# Side-chain replacements in a minibinder against a halobacterial Hsp20

## The starting design and how it sits

The target is an Hsp20/alpha crystallin family protein from Halobacteria, or possibly one domain of it. The binder is a 78-residue miniprotein.

Target sequence: MPSATHTTTQFPTRAVHDRSTGRLTVVVDALPAPVDDITVTASSTRVYLRIEQEDTTFERVVSPPVRLEEFTDDREAVYNNGVLTVTVGTERRYGH

Starting binder: MSEFEKKLEEKLKKLMKKAEKLIEKGKEQGEEVKGVEVRFAFDKETNEVVVIVRLEIVDKNTGKPKYVLLNISLPPEQ

All structures and outcomes described here are predictions from a structural model, unverified by experiment.

The binder's third strand runs alongside a target strand, with Y67 and L69 forming backbone hydrogen bonds to target Y79 and A77. From the binder's first helix, K11 and K18 make salt bridges to an acidic patch of target D73, D74 and E76. Elsewhere, binder R54 pairs with target D36, and binder E45 with target R46.

Each candidate is built from, and compared with, the best design so far, called the parent sequence.

## E45R

Binder E45 sits in a loop, salt-bridged to target R46. With this charge reversal, the complex is predicted to hold about as well as before, and the parent sequence stays. The arginine still lies against target R46 despite their like charges, suggesting that the bridge contributes little.

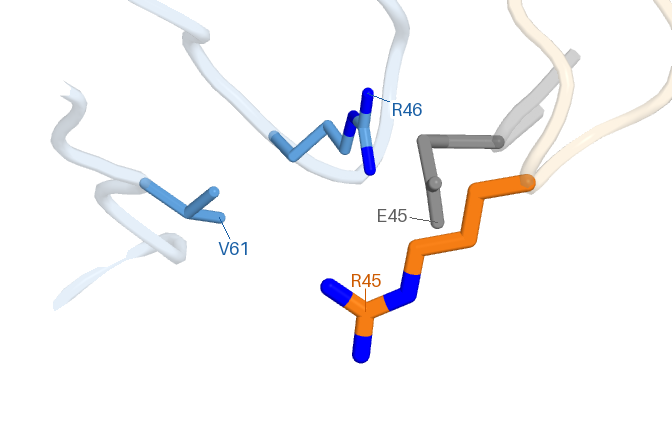
E45R near target R46 and V61, with the old side chain in gray, the new one in orange and target residues in blue. In every panel, a dashed line is a polar contact in that particular model; some don't hold up in repeat predictions, and the text doesn't count them.

## P65V/Y67D/I72V

In the binder's third strand, Y67 rests on target V35 and Y79, while P65 and I72 only graze target N80 and R75. Versus the parent sequence, this candidate is predicted to be a far weaker binder and is discarded. No reliable bound arrangement emerges. Putting a charge on a hydrophobic surface at 67 is a plausible cause, although the replacements cannot be separated.

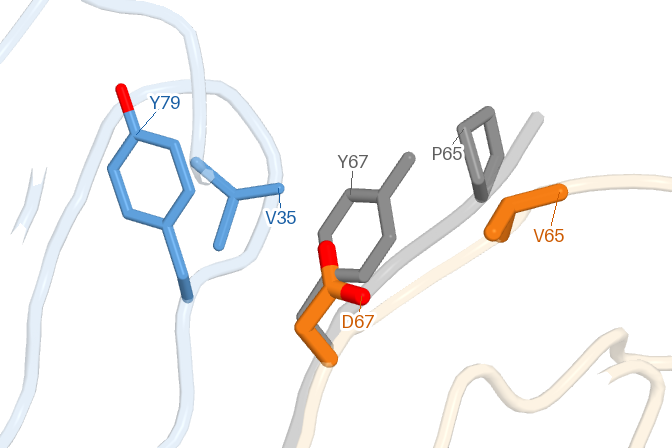
Y67D and P65V with target V35 and Y79.

## D43I/K66T

Binder D43, in the first strand, brushes target T41, and K66, in the third, leans on target N80. The short version is worse predicted binding, so neither replacement is kept. T66 gains a hydrogen bond to target N80 and I43 makes little contact, while binder N71 loses its bond to the backbone of target V40. The new bond evidently falls short of offsetting the costs.

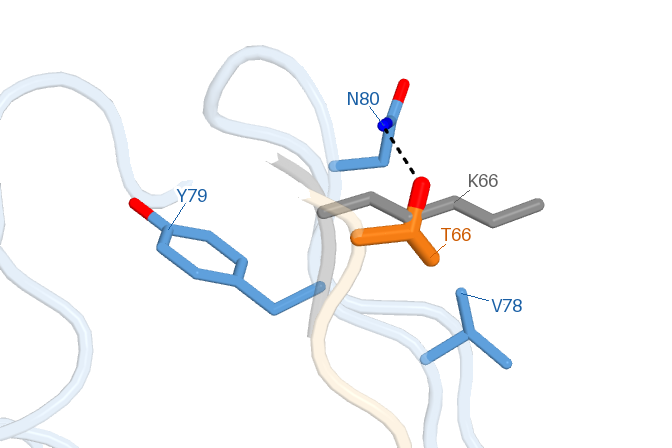
K66T beside target V78, Y79 and N80.

## L22F

L22, on the binder's helix, scarcely reaches target E76. The predicted effect of phenylalanine here is to strengthen binding, and the candidate becomes the parent sequence. The ring settles against target E76, while binder K11 and N71 add contacts to target D73 and R75. The larger side chain probably closes a gap between helix and target.

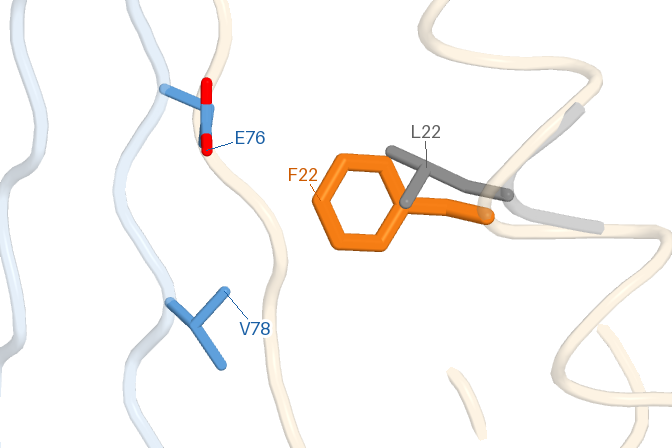
L22F with target E76 and V78.

## K18P/F22I/L70F

Binder K18 bridges to target D74 and E76, and both F22 and the third-strand L70 lie against that glutamate. Owing to these replacements, the modelled complex weakens severely, and the candidate is dropped. The binder has no dependable placement. Proline removes a charge and tends to break helices, making it a reasonable but unproven suspect.

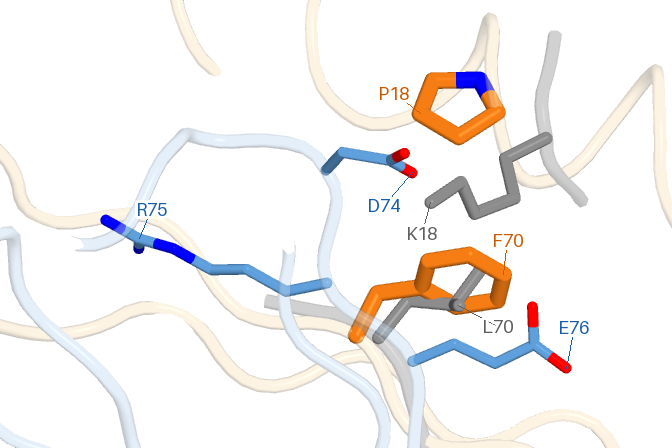
K18P and L70F near target D74, R75 and E76.

## F22Y

This replacement adds a hydroxyl to the binder ring that contacts target E76. Against the parent sequence, the candidate is expected to be about as good a binder, and F22 stays. Tyrosine preserves the packing and adds a hydrogen bond to target E76, which may merely replace one to water.

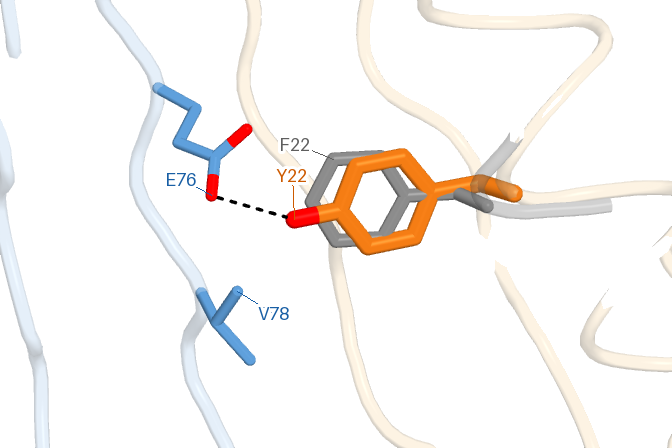
F22Y alongside target E76 and V78.

## K11R

Binder K11 reaches from the helix to form a salt bridge with target D73. In short, arginine is predicted to worsen binding and is not adopted. It finds no lasting partner, although binder K14 takes over the bridge. Since the charge is unchanged, side-chain shape seems to matter here.

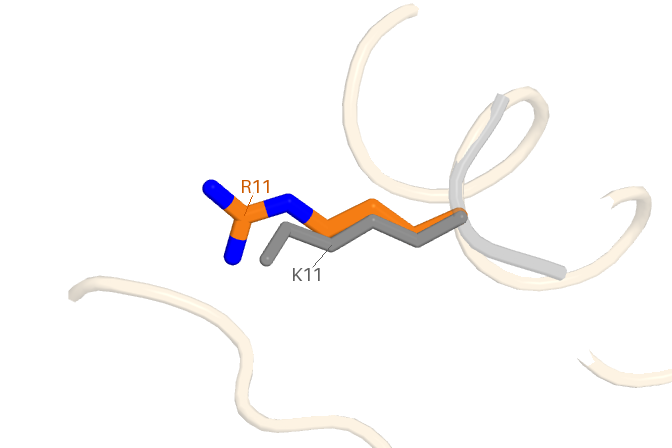
K11R, with the old binder laid onto the new pose and no target residue near enough to draw.

## R54M/L70Y

R54, in the binder's second strand, touches target V35 and pairs with D36; binder L70 contacts target E76. What the pair does to predicted binding is weaken it sharply, so the parent sequence stands. M54 loses the salt bridge. Y70 still meets target E76, but binder K11, K18 and F22 all lose contacts. The missing bridge, crowding of the helix by tyrosine, or both could be responsible.

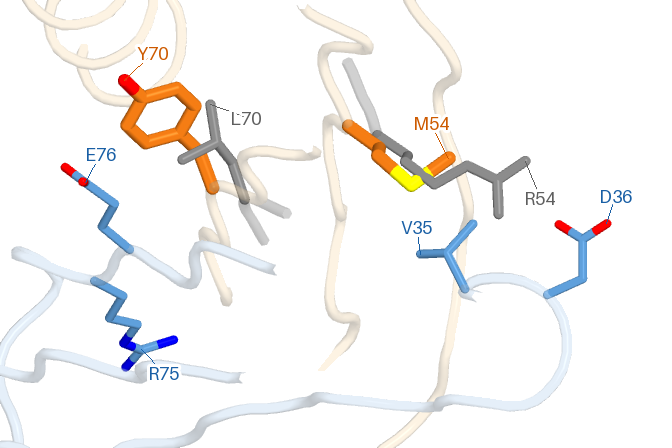
L70Y and R54M with target V35, D36, R75 and E76.

## I52Y

I52, in the binder's second strand, makes marginal contact with target T41. With tyrosine, the complex is expected to remain about as stable, and the replacement is left behind. The ring only skims target V40, so its bulk apparently finds little to bury.

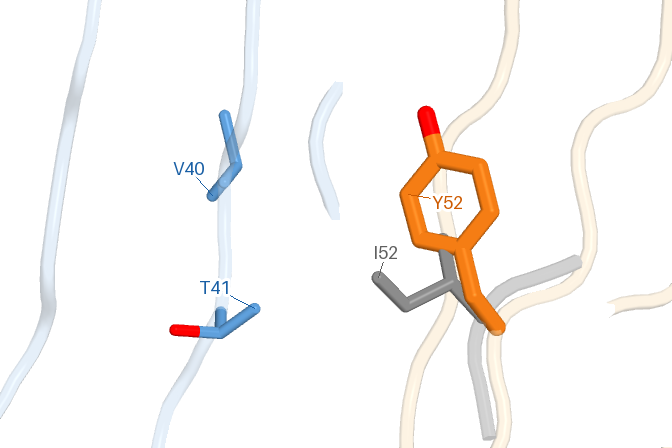
I52Y near target V40 and T41.

## L69W

Binder L69, in the paired strand, now rests on target V40 and A77. Relative to the parent sequence, the tryptophan candidate is predicted to be the stronger binder, and it takes over. The indole keeps the backbone pairing and spreads across target V35, I38, V40, A77, Y79 and L84. It appears to fill a broad hydrophobic pocket that leucine only partly occupies.

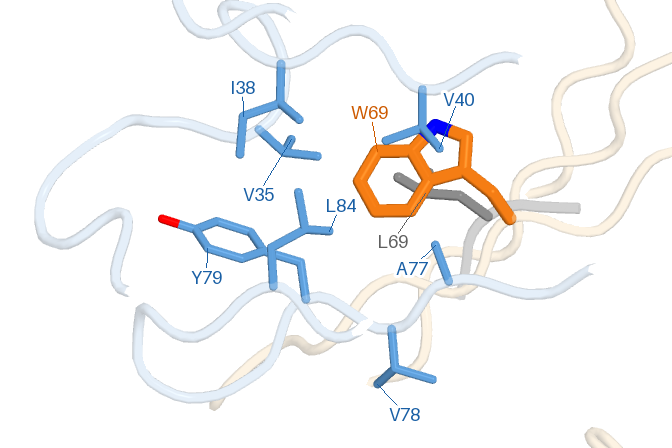
L69W among target V35, I38, V40, A77, V78, Y79 and L84.

## F22W/E48K/S73R

Binder F22 now only brushes target E76. In the binder's strands, E48 contacts target S43 and S44, hydrogen-bonding to the latter, and S73 bonds to target R75. The computed verdict is much worse binding, and the candidate is rejected. W22 reaches target E76 and V78, but K48 loses hold of the serine loop. R73 pairs with target D73 while approaching the like-charged R75. The lost loop bonds and this repulsion may outweigh the gains.

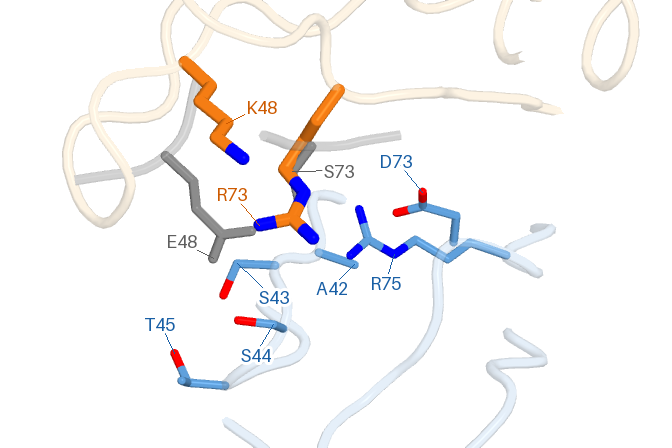
S73R and E48K near target A42, S43, S44, T45, D73 and R75.

## K18R/R54S/S73Q

Binder K18 pairs with target D74 and E76, binder R54 with target D36, and binder S73 with target R75. Together, the replacements are predicted to weaken binding greatly, and none is retained. Q73 keeps its bond and also reaches the serine loop, but R18 forms no salt bridges and S54 leaves the interface. Those lost charge pairs offer a likely explanation, without singling out a position.

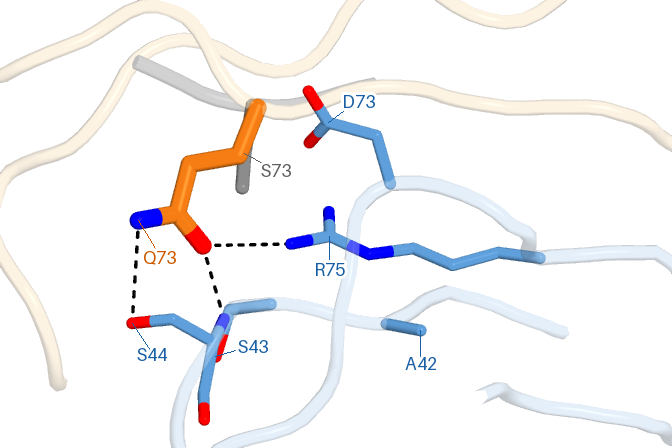
S73Q with target A42, S43, S44, D73 and R75.

## W69M/P75K

Binder W69 fills the hydrophobic pocket, whereas the loop residue P75 has no persistent target contact. Owing to this pair, the computed complex weakens, and the parent sequence remains. M69 keeps its backbone bond but packs only against target A77, and binder K75 stays clear of the target. The vacated pocket is the probable cause.

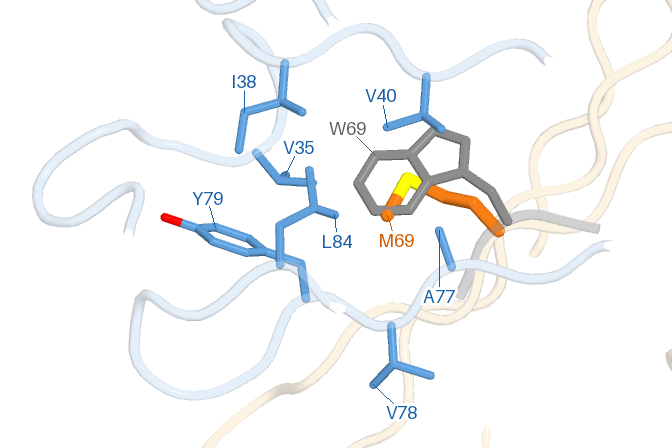
W69M among target V35, I38, V40, A77, V78, Y79 and L84.

## T46S/I72T

The binder's loop residue T46 touches target T45, and its strand residue I72 lies against target D73. Versus the parent sequence, this candidate is predicted to be the stronger binder, and both replacements carry forward. S46 hydrogen-bonds to target S43 and T72 to target D73, while binder V50 gains packing on target A42 and S43. Small hydroxyl side chains seem to suit this polar surface, though their separate contributions are unknown.

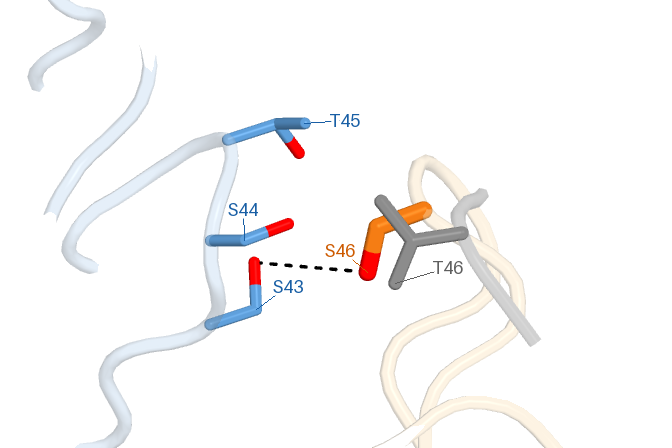
T46S beside target S43, S44 and T45.

## K18R/N71L/E77P

Binder K18 engages target D73 and D74, N71 sits against target A42 and R75, and the loop residue E77 has no regular partner. In brief, binding is expected to improve, and this becomes the parent sequence. L71 keeps its backbone pairing with target R75 and extends its packing to V40, T41 and E76. R18 bridges to target D74 and E76, while P77 stays off the interface. Hydrophobic burial at 71 may help, but nothing isolates it. K18R also appeared in a candidate predicted to be much weaker, so its value remains uncertain.

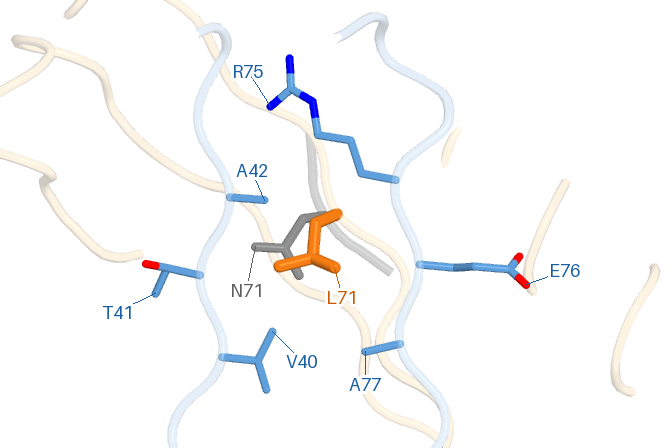
N71L with target V40, T41, A42, R75, E76 and A77.

## Y67G/T72K

Binder Y67 covers target V35 and Y79, and T72 hydrogen-bonds to target D73. The predicted effect on binding is a drastic weakening, so the candidate is set aside. No credible complex is obtained. Glycine removes the ring and may loosen the paired strand, although lysine could also contribute.

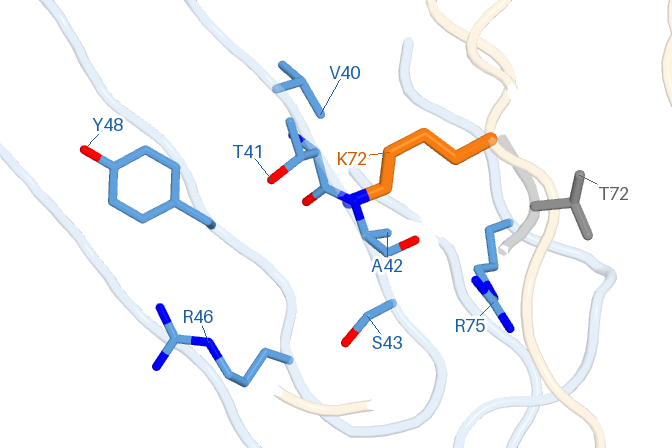
T72K, laid onto the earlier design's pose, near target V40, T41, A42, S43, R46, Y48 and R75.

## T72R

Here only binder T72, the partner of target D73, is replaced. With arginine, the complex is predicted to be about as strong, and threonine stays. R72 forms a salt bridge with target D73, but binder K11 and R18 lose contacts around that residue, perhaps cancelling the gain. This tolerance of positive charge points toward Y67G as the previous candidate's main problem.

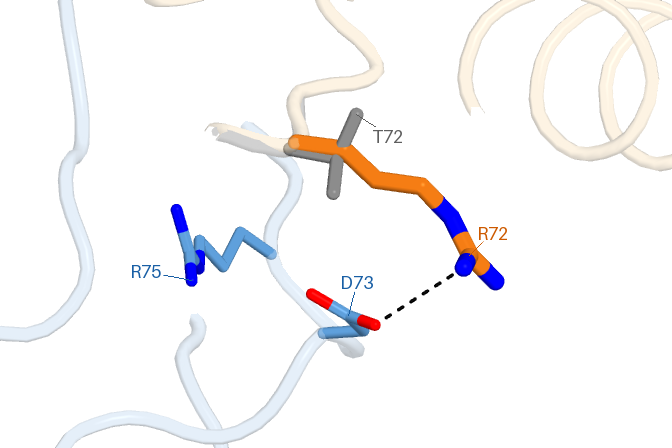
T72R with target D73 and R75.

## What the target wants from a binder

The best design carries K18R, L22F, T46S, L69W, N71L, I72T and E77P. It is predicted to bind far better than the starting design, with a confidently modelled interface.

Final binder: MSEFEKKLEEKLKKLMKRAEKFIEKGKEQGEEVKGVEVRFAFDKESNEVVVIVRLEIVDKNTGKPKYVWLLTSLPPPQ

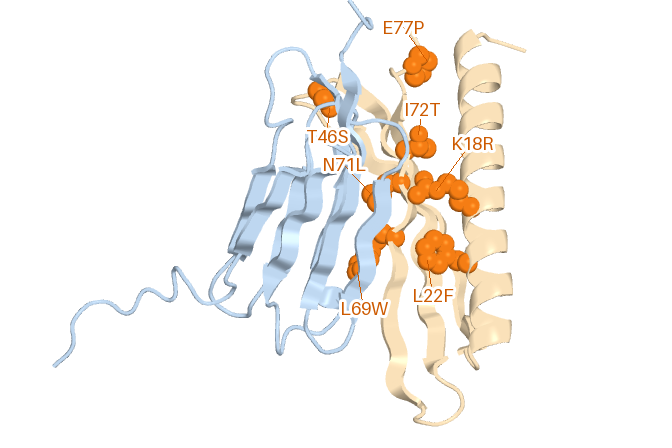
The final complex, with the target in pale blue, the binder in pale orange and side chains that differ from the start as orange spheres.

The predictions favor a binder strand paired with target R75, A77 and Y79, presenting large hydrophobic side chains from alternate positions. Tryptophan at binder position 69 has the clearest support, filling the pocket between target V35 and L84. Tyrosine at 67 and leucine at 71 flank it, though their evidence comes from combined replacements.

Around this core, the models favor K11 and a basic residue at 18 facing the target's acidic patch. Phenylalanine or tyrosine suits binder position 22, although it makes no firm contact in the final complex. Binder S46, E48 and S73 supply hydrogen bonds to the target's serine loop, and either threonine or arginine at 72 can engage target D73.

The predictions argue against arginine at 11 and a smaller side chain at 69. Less certainly, they discourage losing Y67, E48 or R54, or placing proline at 18 or an aromatic ring at 70, all of which occur only in combinations. An extra hydrogen bond or salt bridge does not by itself ensure better predicted binding.